Substitutions in a minibinder against a DUF4345 protein

The target is a DUF4345 domain-containing protein from Flavobacteriaceae.

Target sequence: MTKYNIHLWISIPIVFSAGLSYGFYPNSFLEIQPETLDESNFNKAIMGLYFGFVTLWTFGVFMKSFYKPALISHVCFMLPMALGRLLSIILDGVPSDLYIYGTIGELALGVYGIWVLKSIASQ

Starting binder sequence: DDEIYDEIYPDDDEEEQKKGAKKSLRKIRKVLEKIADKAAEDGDEEILALALMFVGYYQFPEDLL

Modelled complex:
């Protein structure tokens, strides 16, 4: 673990836990109860999507050939998600503390990922 | 040759790198197996089916390595 992949190491357990929450325990941790079949389908799809990124980042922290794909995918995960959350704050209102800290965390991790990508591009 | 890459992957041994990834994937599957065990004890058939499906899902990335 180095300063060039620590954001991947941090993100793996966090995003895995979020995926579990969406699919297995949406009521208990995220306070998002699906009320329709469509909402339940959406939550489980998000879980599958999160697990896919967790897998890719796991490959990236161990295998050299997956490092750059993991870095790019991590930025593409974190920054657009944070922007979506910011738009919701502007249009819909301020969410609970969990989602505020999630937005801040995604922004910090995404910006950190940009710094790492720029670091390897300058070599 | 990249100093950043050499810091992260000081031993460019593909088989050792794959072992690390496989070990991490097994840890992920064990978490899902624990969720399945709890669901079985609770009689929660939906959670049990979902957990067992993702135990199988995480076998696939391990088999690719």
């Amino acid at each position: 673990m180095t300063k060039y992949n620590i954001h991947l190491w941090i993100s793996i357990p966090i995003v895995f836990s979020a995926g579990l929450s969406y699919g297995f325990y949406p009521n208990s941790f995220l306070e998002i109860q699906p009320e329709t079949l469509d909402e339940s389908n959406f939550n489980k799809a998000i879980m599958g999507l999160y697990f896919g990124f967790v897998t890719l980042w796991t490959f990236g922290v161990f295998m050299k050939s997956f490092y750059k794909p993991a870095l790019i995918s991590h930025v593409c995960f974190m920054l657009p998600m944070a922007l979506g959350r910011l738009l919701s704050i502007i249009l819909d209102g301020v969410p609970s503390d969990l989602y505020i800290y999630g937005t801040i965390g995604e922004l910090a991790l995404g910006v950190y990922g940009i710094w790492v990508l720029k670091s390897i591009a300058s070599q | 040759d990249d100093e950043i890459y050499d810091e992260i992957y000081p031993d460019d041994d593909e088989e050792e790198q794959k072992k690390g990834a496989k070990k991490s994937l097994r840890k992920i599957r064990k978490v899902l197996e624990k969720i399945a065990d709890k669901a079985a004890e609770d009689g929660d058939e939906e959670i049990l089916a979902l957990a067992l499906m993702f135990v199988g899902y995480y076998q696939f990335p391990e088999d690719l390595l």

All structures and outcomes here are computed predictions rather than measurements, and real binding may differ.

The first mutant changes binder aspartate 1 to serine and isoleucine 35 to tyrosine, and predicted affinity increases. Asp1 has no lasting contact, whereas Ser1 makes a backbone hydrogen bond with target Gln123. In the second helix, Ile35 lies against target Leu20 and Phe24, while Tyr35 meets Phe24 and Tyr25, plausible company for an aromatic ring. Either substitution could be responsible, and both enter the baseline.

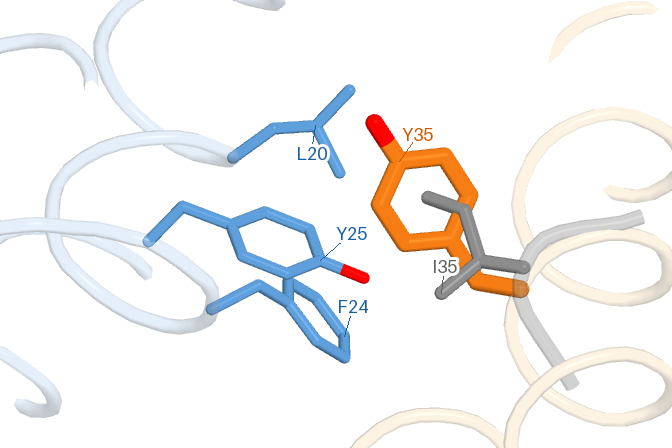
Isoleucine 35 to tyrosine, with the old side chain in gray, the new one in orange and target Leu20, Phe24 and Tyr25 in blue. Dashes in these pictures mark polar contacts in a single prediction; the description keeps to bonds found in a majority of the models.

Changing tyrosine 9 to leucine and tyrosine 35 back to isoleucine makes the modelled interaction much weaker. Tyr9, in the loop after the first helix, hydrogen bonds to the backbone of target Gly60 and nestles among Phe62, Met63, Lys64 and Tyr67. The mutant cannot be placed reliably on the target. Since the starting design docks with Ile35, suspicion falls on the lost ring at position 9, though that change is not isolated.

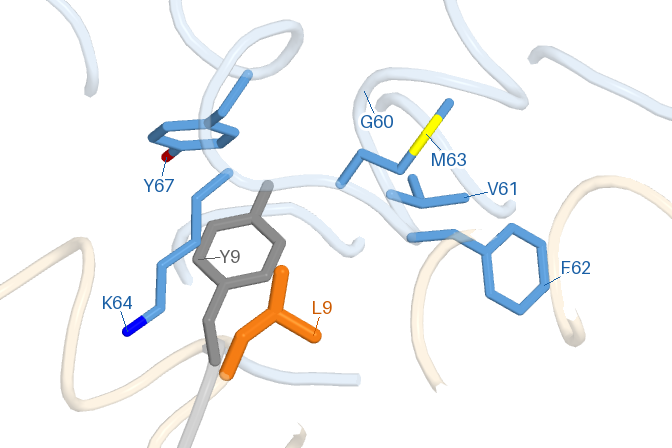
Tyrosine 9 to leucine, with target Gly60, Phe62, Met63, Lys64 and Tyr67.

With isoleucine 4 to tyrosine, in the first helix, predicted affinity decreases. Ile4 fits against target Tyr4, Ser119, Ile120 and Gln123. The new ring reaches target Tyr67 but gives up Ser119 and a backbone hydrogen bond with Gln123, and binder Ile8 leaves target Thr2. The ring is probably too bulky to let the helix sit as before.

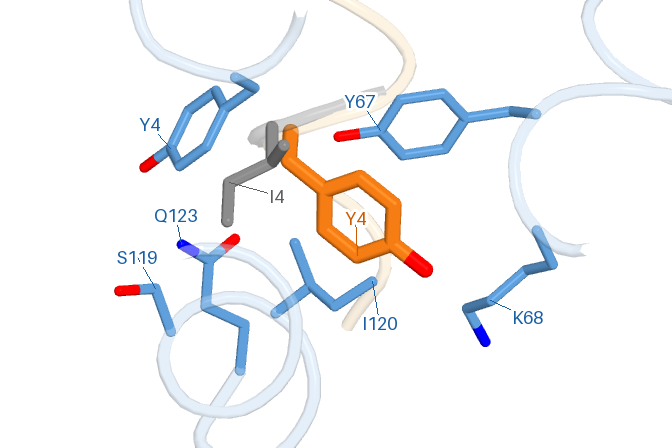
Isoleucine 4 to tyrosine, among target Tyr4, Tyr67, Ser119, Ile120 and Gln123.

Next door, glutamate 3 to asparagine weakens the modelled interaction. Both side chains only graze target Gln123, so the contacts offer no explanation. Asparagine is a poorer helix former than glutamate, which may contribute.

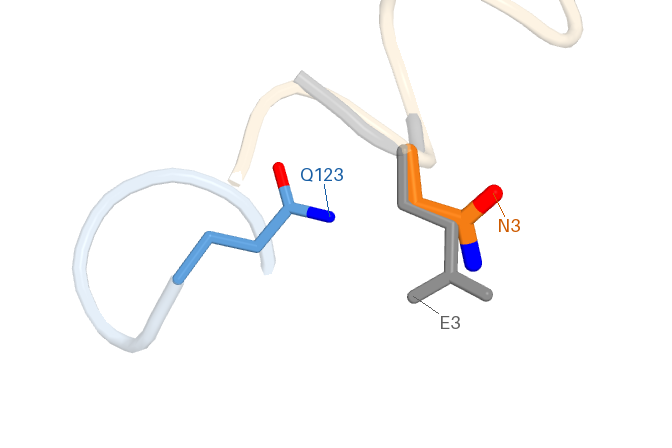
Glutamate 3 to asparagine, beside target Gln123.

Pairing tyrosine 5 to phenylalanine with leucine 32 to phenylalanine lowers predicted affinity. In the first helix, Phe5 keeps the tyrosine's contacts with target Lys64 and Tyr67. In the second, Leu32 touches target Phe24, and Phe32 adds Phe16, Leu20 and Phe51. However, binder Ile8, Phe54 and Tyr58 lose their packing against target Thr2, Gly48 and Phe51, respectively. The larger side chain may make its contacts at the expense of others, although the missing hydroxyl at position 5 could also matter.

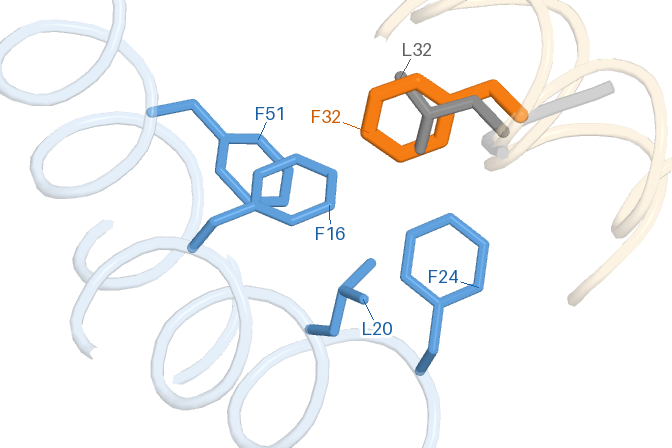
Leucine 32 to phenylalanine, with target Phe16, Leu20, Phe24 and Phe51.

The next mutant combines tyrosine 5 to phenylalanine, glutamine 17 to leucine and glycine 20 to glutamine, and the modelled interaction gets far weaker. No trustworthy docked arrangement emerges, so only the old contacts offer clues. Tyr5 rests on target Lys64 and Tyr67. In the second helix, Gln17 lies against target Phe62 and Met63 and hydrogen bonds to the Lys64 backbone, which a leucine side chain cannot do. Gly20 just brushes target Phe62, so glutamine might crowd that ring. These effects cannot be separated.

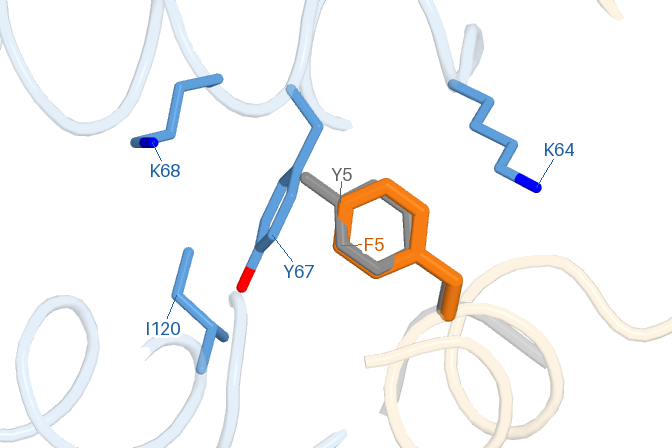
Tyrosine 5 to phenylalanine, near target Lys64, Tyr67, Lys68 and Ile120.

Leucine 32 to methionine, made alone, decreases predicted affinity. Met32 keeps target Phe24 and extends to Phe16 and Leu20, while binder Leu50 loses target Gly23. As with phenylalanine, a longer reach here comes with a loss in the third helix, suggesting that compact leucine lets its neighbours settle better.

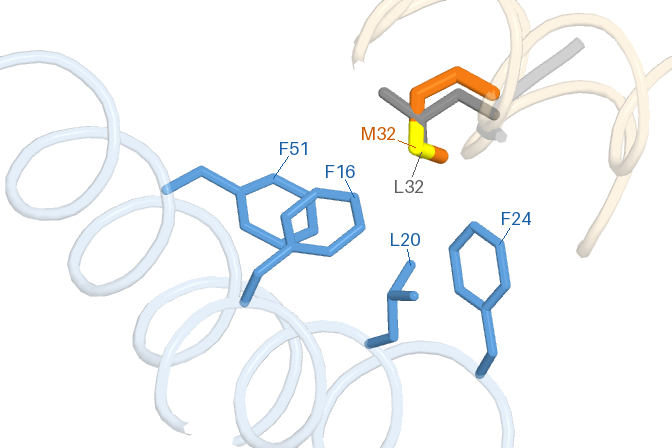
Leucine 32 to methionine, with target Phe16, Leu20, Phe24 and Phe51.

Changing isoleucine 8 to tyrosine greatly weakens the modelled interaction. From the end of the first helix, Ile8 touches target Thr2, Tyr4 and Tyr67, of which the tyrosine keeps only Thr2. Binder Glu7 also comes away from target Thr2 and Tyr4. New contacts from binder Ser1 to target Gln123 and from binder Leu32 to target Phe51 do not compensate. The site seems too tight for a ring.

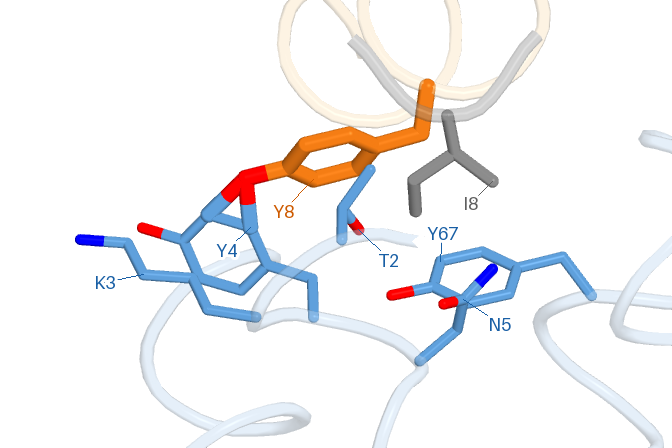
Isoleucine 8 to tyrosine, beside target Thr2, Tyr4 and Tyr67.

Predicted affinity falls with leucine 25 to alanine, in the second helix. Leu25 leans on target Phe59, whereas alanine makes no consistent contact, and binder Pro61 also loses target Thr55. A methyl group is presumably too short to cover this hydrophobic surface.

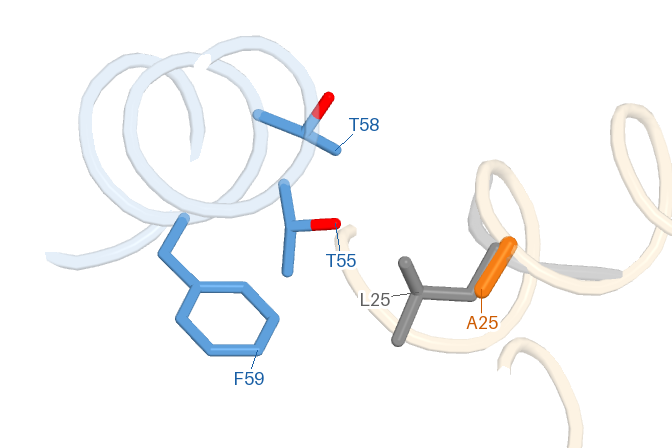
Leucine 25 to alanine, with target Thr55, Thr58 and Phe59.

Together, glutamate 3 to threonine, isoleucine 4 to threonine and tyrosine 57 to serine cause a large decrease in predicted affinity. Position 3 still only skims target Gln123. Thr4 hydrogen bonds to that glutamine and retains target Tyr4 and Ile120, but loses Ser119. In the third helix, Ser57 gives up the tyrosine's light contact with target Phe51, Gly52 and Thr55, and binder Ile8, Leu50 and Phe54 lose some packing too. Less hydrophobic surface and poorer helix formers are both plausible causes, with no single substitution to blame.

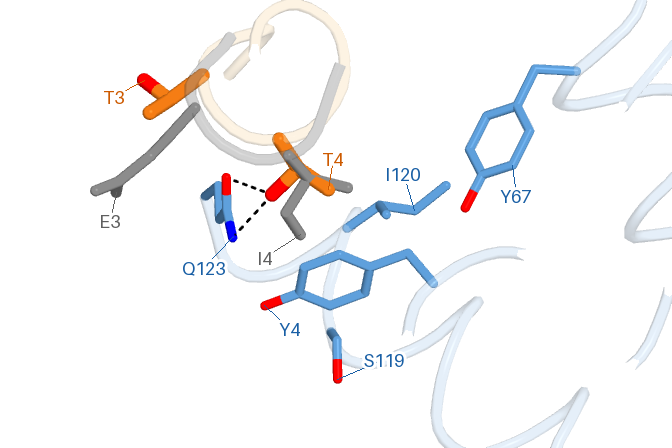
Isoleucine 4 to threonine and glutamate 3 to threonine, with target Tyr4, Ser119, Ile120 and Gln123.

The modelled interaction is also much weaker with isoleucine 4 to valine plus leucine 25 to glutamate. Val4 holds target Tyr4 but no longer reaches Ser119, Ile120 or Gln123, although binder Ser1 now rests against the last of these. Glu25 replaces leucine's packing against target Phe59 with a glancing approach to Thr55 and Phe59, and binder Pro61 again leaves target Thr55. An underfilled site and a charge beside a nonpolar ring could each be costly.

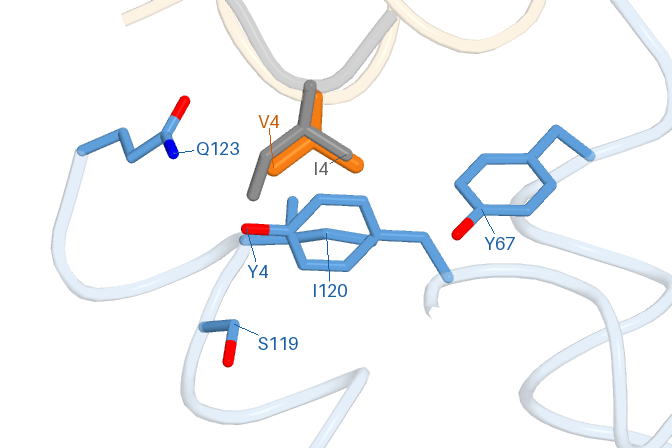
Isoleucine 4 to valine, among target Tyr4, Ser119, Ile120 and Gln123.

Proline 61 to leucine, in the third helix, makes the modelled interaction stronger and joins the baseline. Local contacts do not explain this, since Leu61 touches target Thr55 more lightly than proline does. Elsewhere, binder Leu32 gains target Phe51. Proline restricts the backbone and lacks an amide hydrogen, so replacing it may let the helix adopt a more suitable shape.

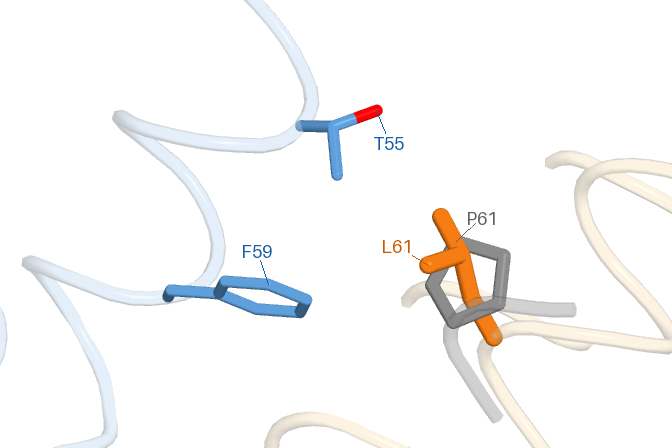
Proline 61 to leucine, near target Thr55 and Phe59.

A mutant carrying isoleucine 8 to phenylalanine, leucine 50 to aspartate and phenylalanine 54 to tyrosine has far lower predicted affinity than this baseline. Phe8 keeps target Tyr4 and Tyr67 but loses Thr2, and binder Glu7 detaches just as it does with tyrosine at position 8. In the third helix, Leu50 covers target Gly23, Phe24, Lys44 and Met47. Asp50 keeps Phe24 and forms a salt bridge with Lys44, but abandons the others and brings a charge onto a largely nonpolar patch. Tyr54 preserves the packing against target Met47, Gly48 and Phe51. The contacts point toward positions 8 and 50 without deciding between them.

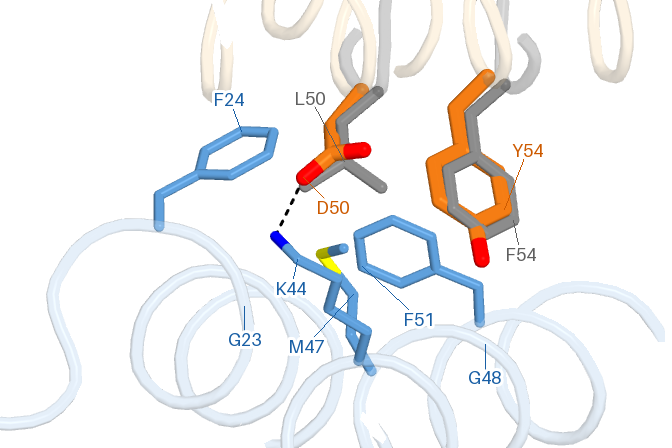
Leucine 50 to aspartate and phenylalanine 54 to tyrosine, with target Phe24, Lys44, Met47, Gly48 and Phe51.

Tyrosine 5 to tryptophan with isoleucine 28 to leucine leaves predicted affinity essentially unchanged, and neither is kept. Trp5 still lies against target Lys64 and Tyr67, and Leu28, in the second helix, against target Phe16. Binder Leu32 and Tyr58 gain that same phenylalanine, and binder Tyr57 gains a hydrogen bond to target Thr55. Meanwhile, binder Ile4 and Ile8 lose some packing, and the salt bridge from binder Asp12 to target Lys64 breaks. The gains and losses may simply cancel.

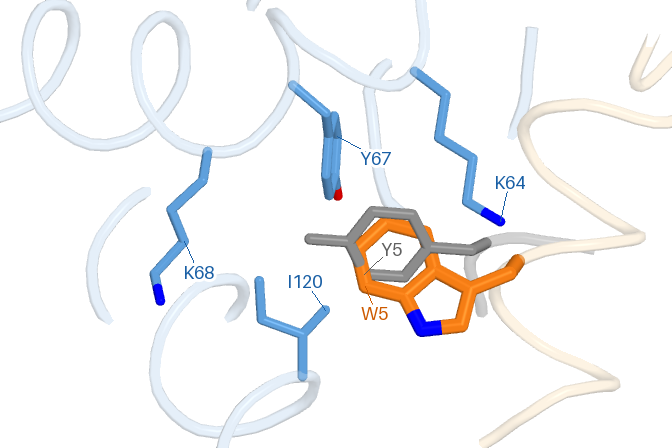
Tyrosine 5 to tryptophan, near target Lys64, Tyr67, Lys68 and Ile120.

Combining tyrosine 9 to tryptophan, serine 24 to leucine and tyrosine 58 to phenylalanine increases predicted affinity, and all three pass into the baseline. Trp9 maintains the packing against target Phe62, Met63, Lys64 and Tyr67, while its hydrogen bond goes to the backbone of Phe62 instead of Gly60. In the second helix, Ser24 touches only target Phe62, but Leu24 also reaches Ile12 and Thr58. Phe58 trades hydrogen bonds to target Thr55 and the Phe51 backbone for packing against Phe51, and binder Tyr57 takes over the bond to Thr55. Binder Leu25 shifts from target Phe59 to Thr58. Broader hydrophobic coverage is a reasonable explanation, but the credit belongs to the set.

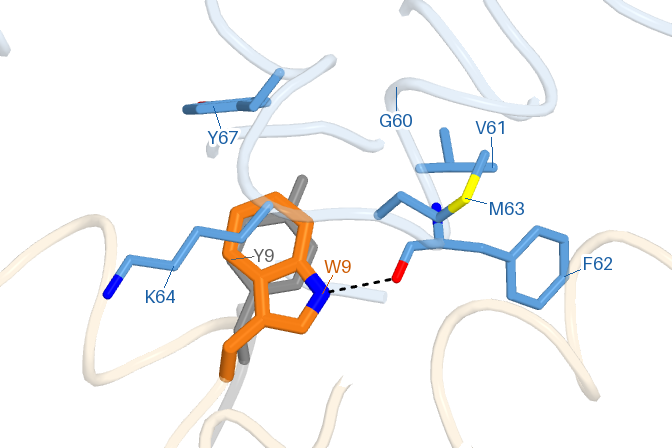
Tyrosine 9 to tryptophan, with target Gly60, Phe62, Met63, Lys64 and Tyr67.

With tryptophan 9 to aspartate, the modelled interaction gets much weaker. Asp9 touches target Lys64 and makes a backbone hydrogen bond with it, but the indole's contacts with target Phe62, Met63 and Tyr67 are gone. Taken with the leucine mutant, this suggests that the site needs a broad aromatic face, for which an acid near the lysine is no substitute.

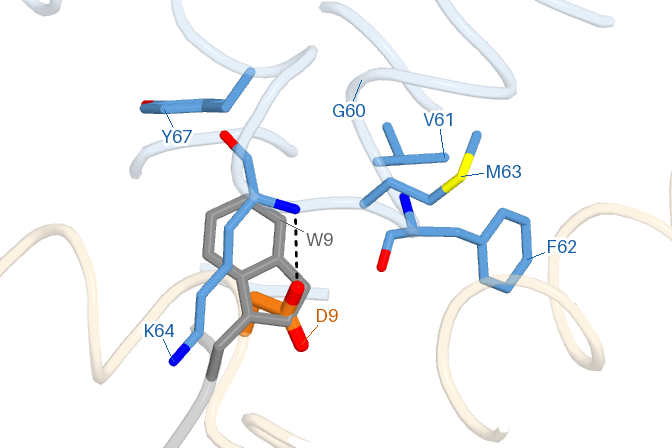
Tryptophan 9 to aspartate, with target Phe62, Met63, Lys64 and Tyr67.

The best design therefore carries Ser1, Trp9, Leu24, Tyr35, Phe58 and Leu61. Its interface is confidently modelled, and its predicted affinity is far higher than that of the starting binder.

Final binder sequence: SDEIYDEIWPDDDEEEQKKGAKKLLRKIRKVLEKYADKAAEDGDEEILALALMFVGYFQFLEDLL

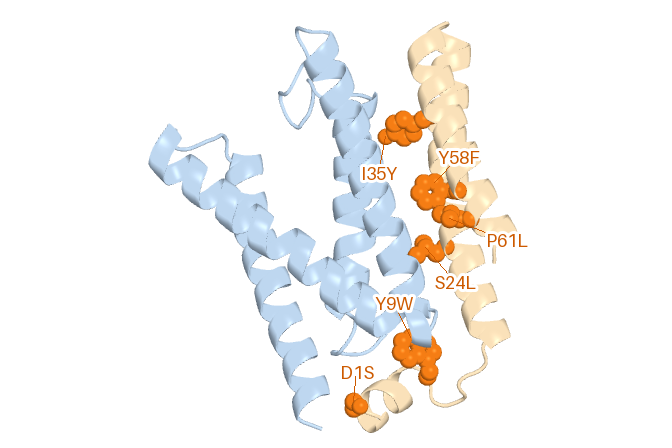
The whole final complex, with the target in pale blue, the binder in pale orange and the side chains that differ from the start as orange spheres.

Against this target, the predictions favor a mostly hydrophobic interface with closely matched side-chain sizes. Binder position 9 needs a large aromatic residue that covers target Phe62, Met63, Lys64 and Tyr67 and hydrogen bonds to the nearby backbone. Positions 4 and 8 do best with isoleucine against the surface formed by target Thr2, Tyr4, Tyr67 and Ile120. Leucine is preferred at 25, near target Thr58 and Phe59, at 32, against target Phe24 and Phe51, and over proline at 61.

Evidence from combined substitutions is less direct, but it supports binder Leu24 against target Ile12 and Phe62, binder Tyr35 and Leu50 around target Phe24, and binder Phe54 and Phe58 on target Phe51. Polar links accompany this packing, from binder Asp12 and Gln17 to target Lys64 and from binder Tyr57 to target Thr55. The predictions argue against rings at 4 or 8, asparagine at 3, nonaromatic residues at 9, alanine at 25 and longer side chains at 32, and more tentatively against smaller residues at 4 and acids at 25 or 50. Extra contacts at one position tend not to raise predicted affinity when packing elsewhere is lost.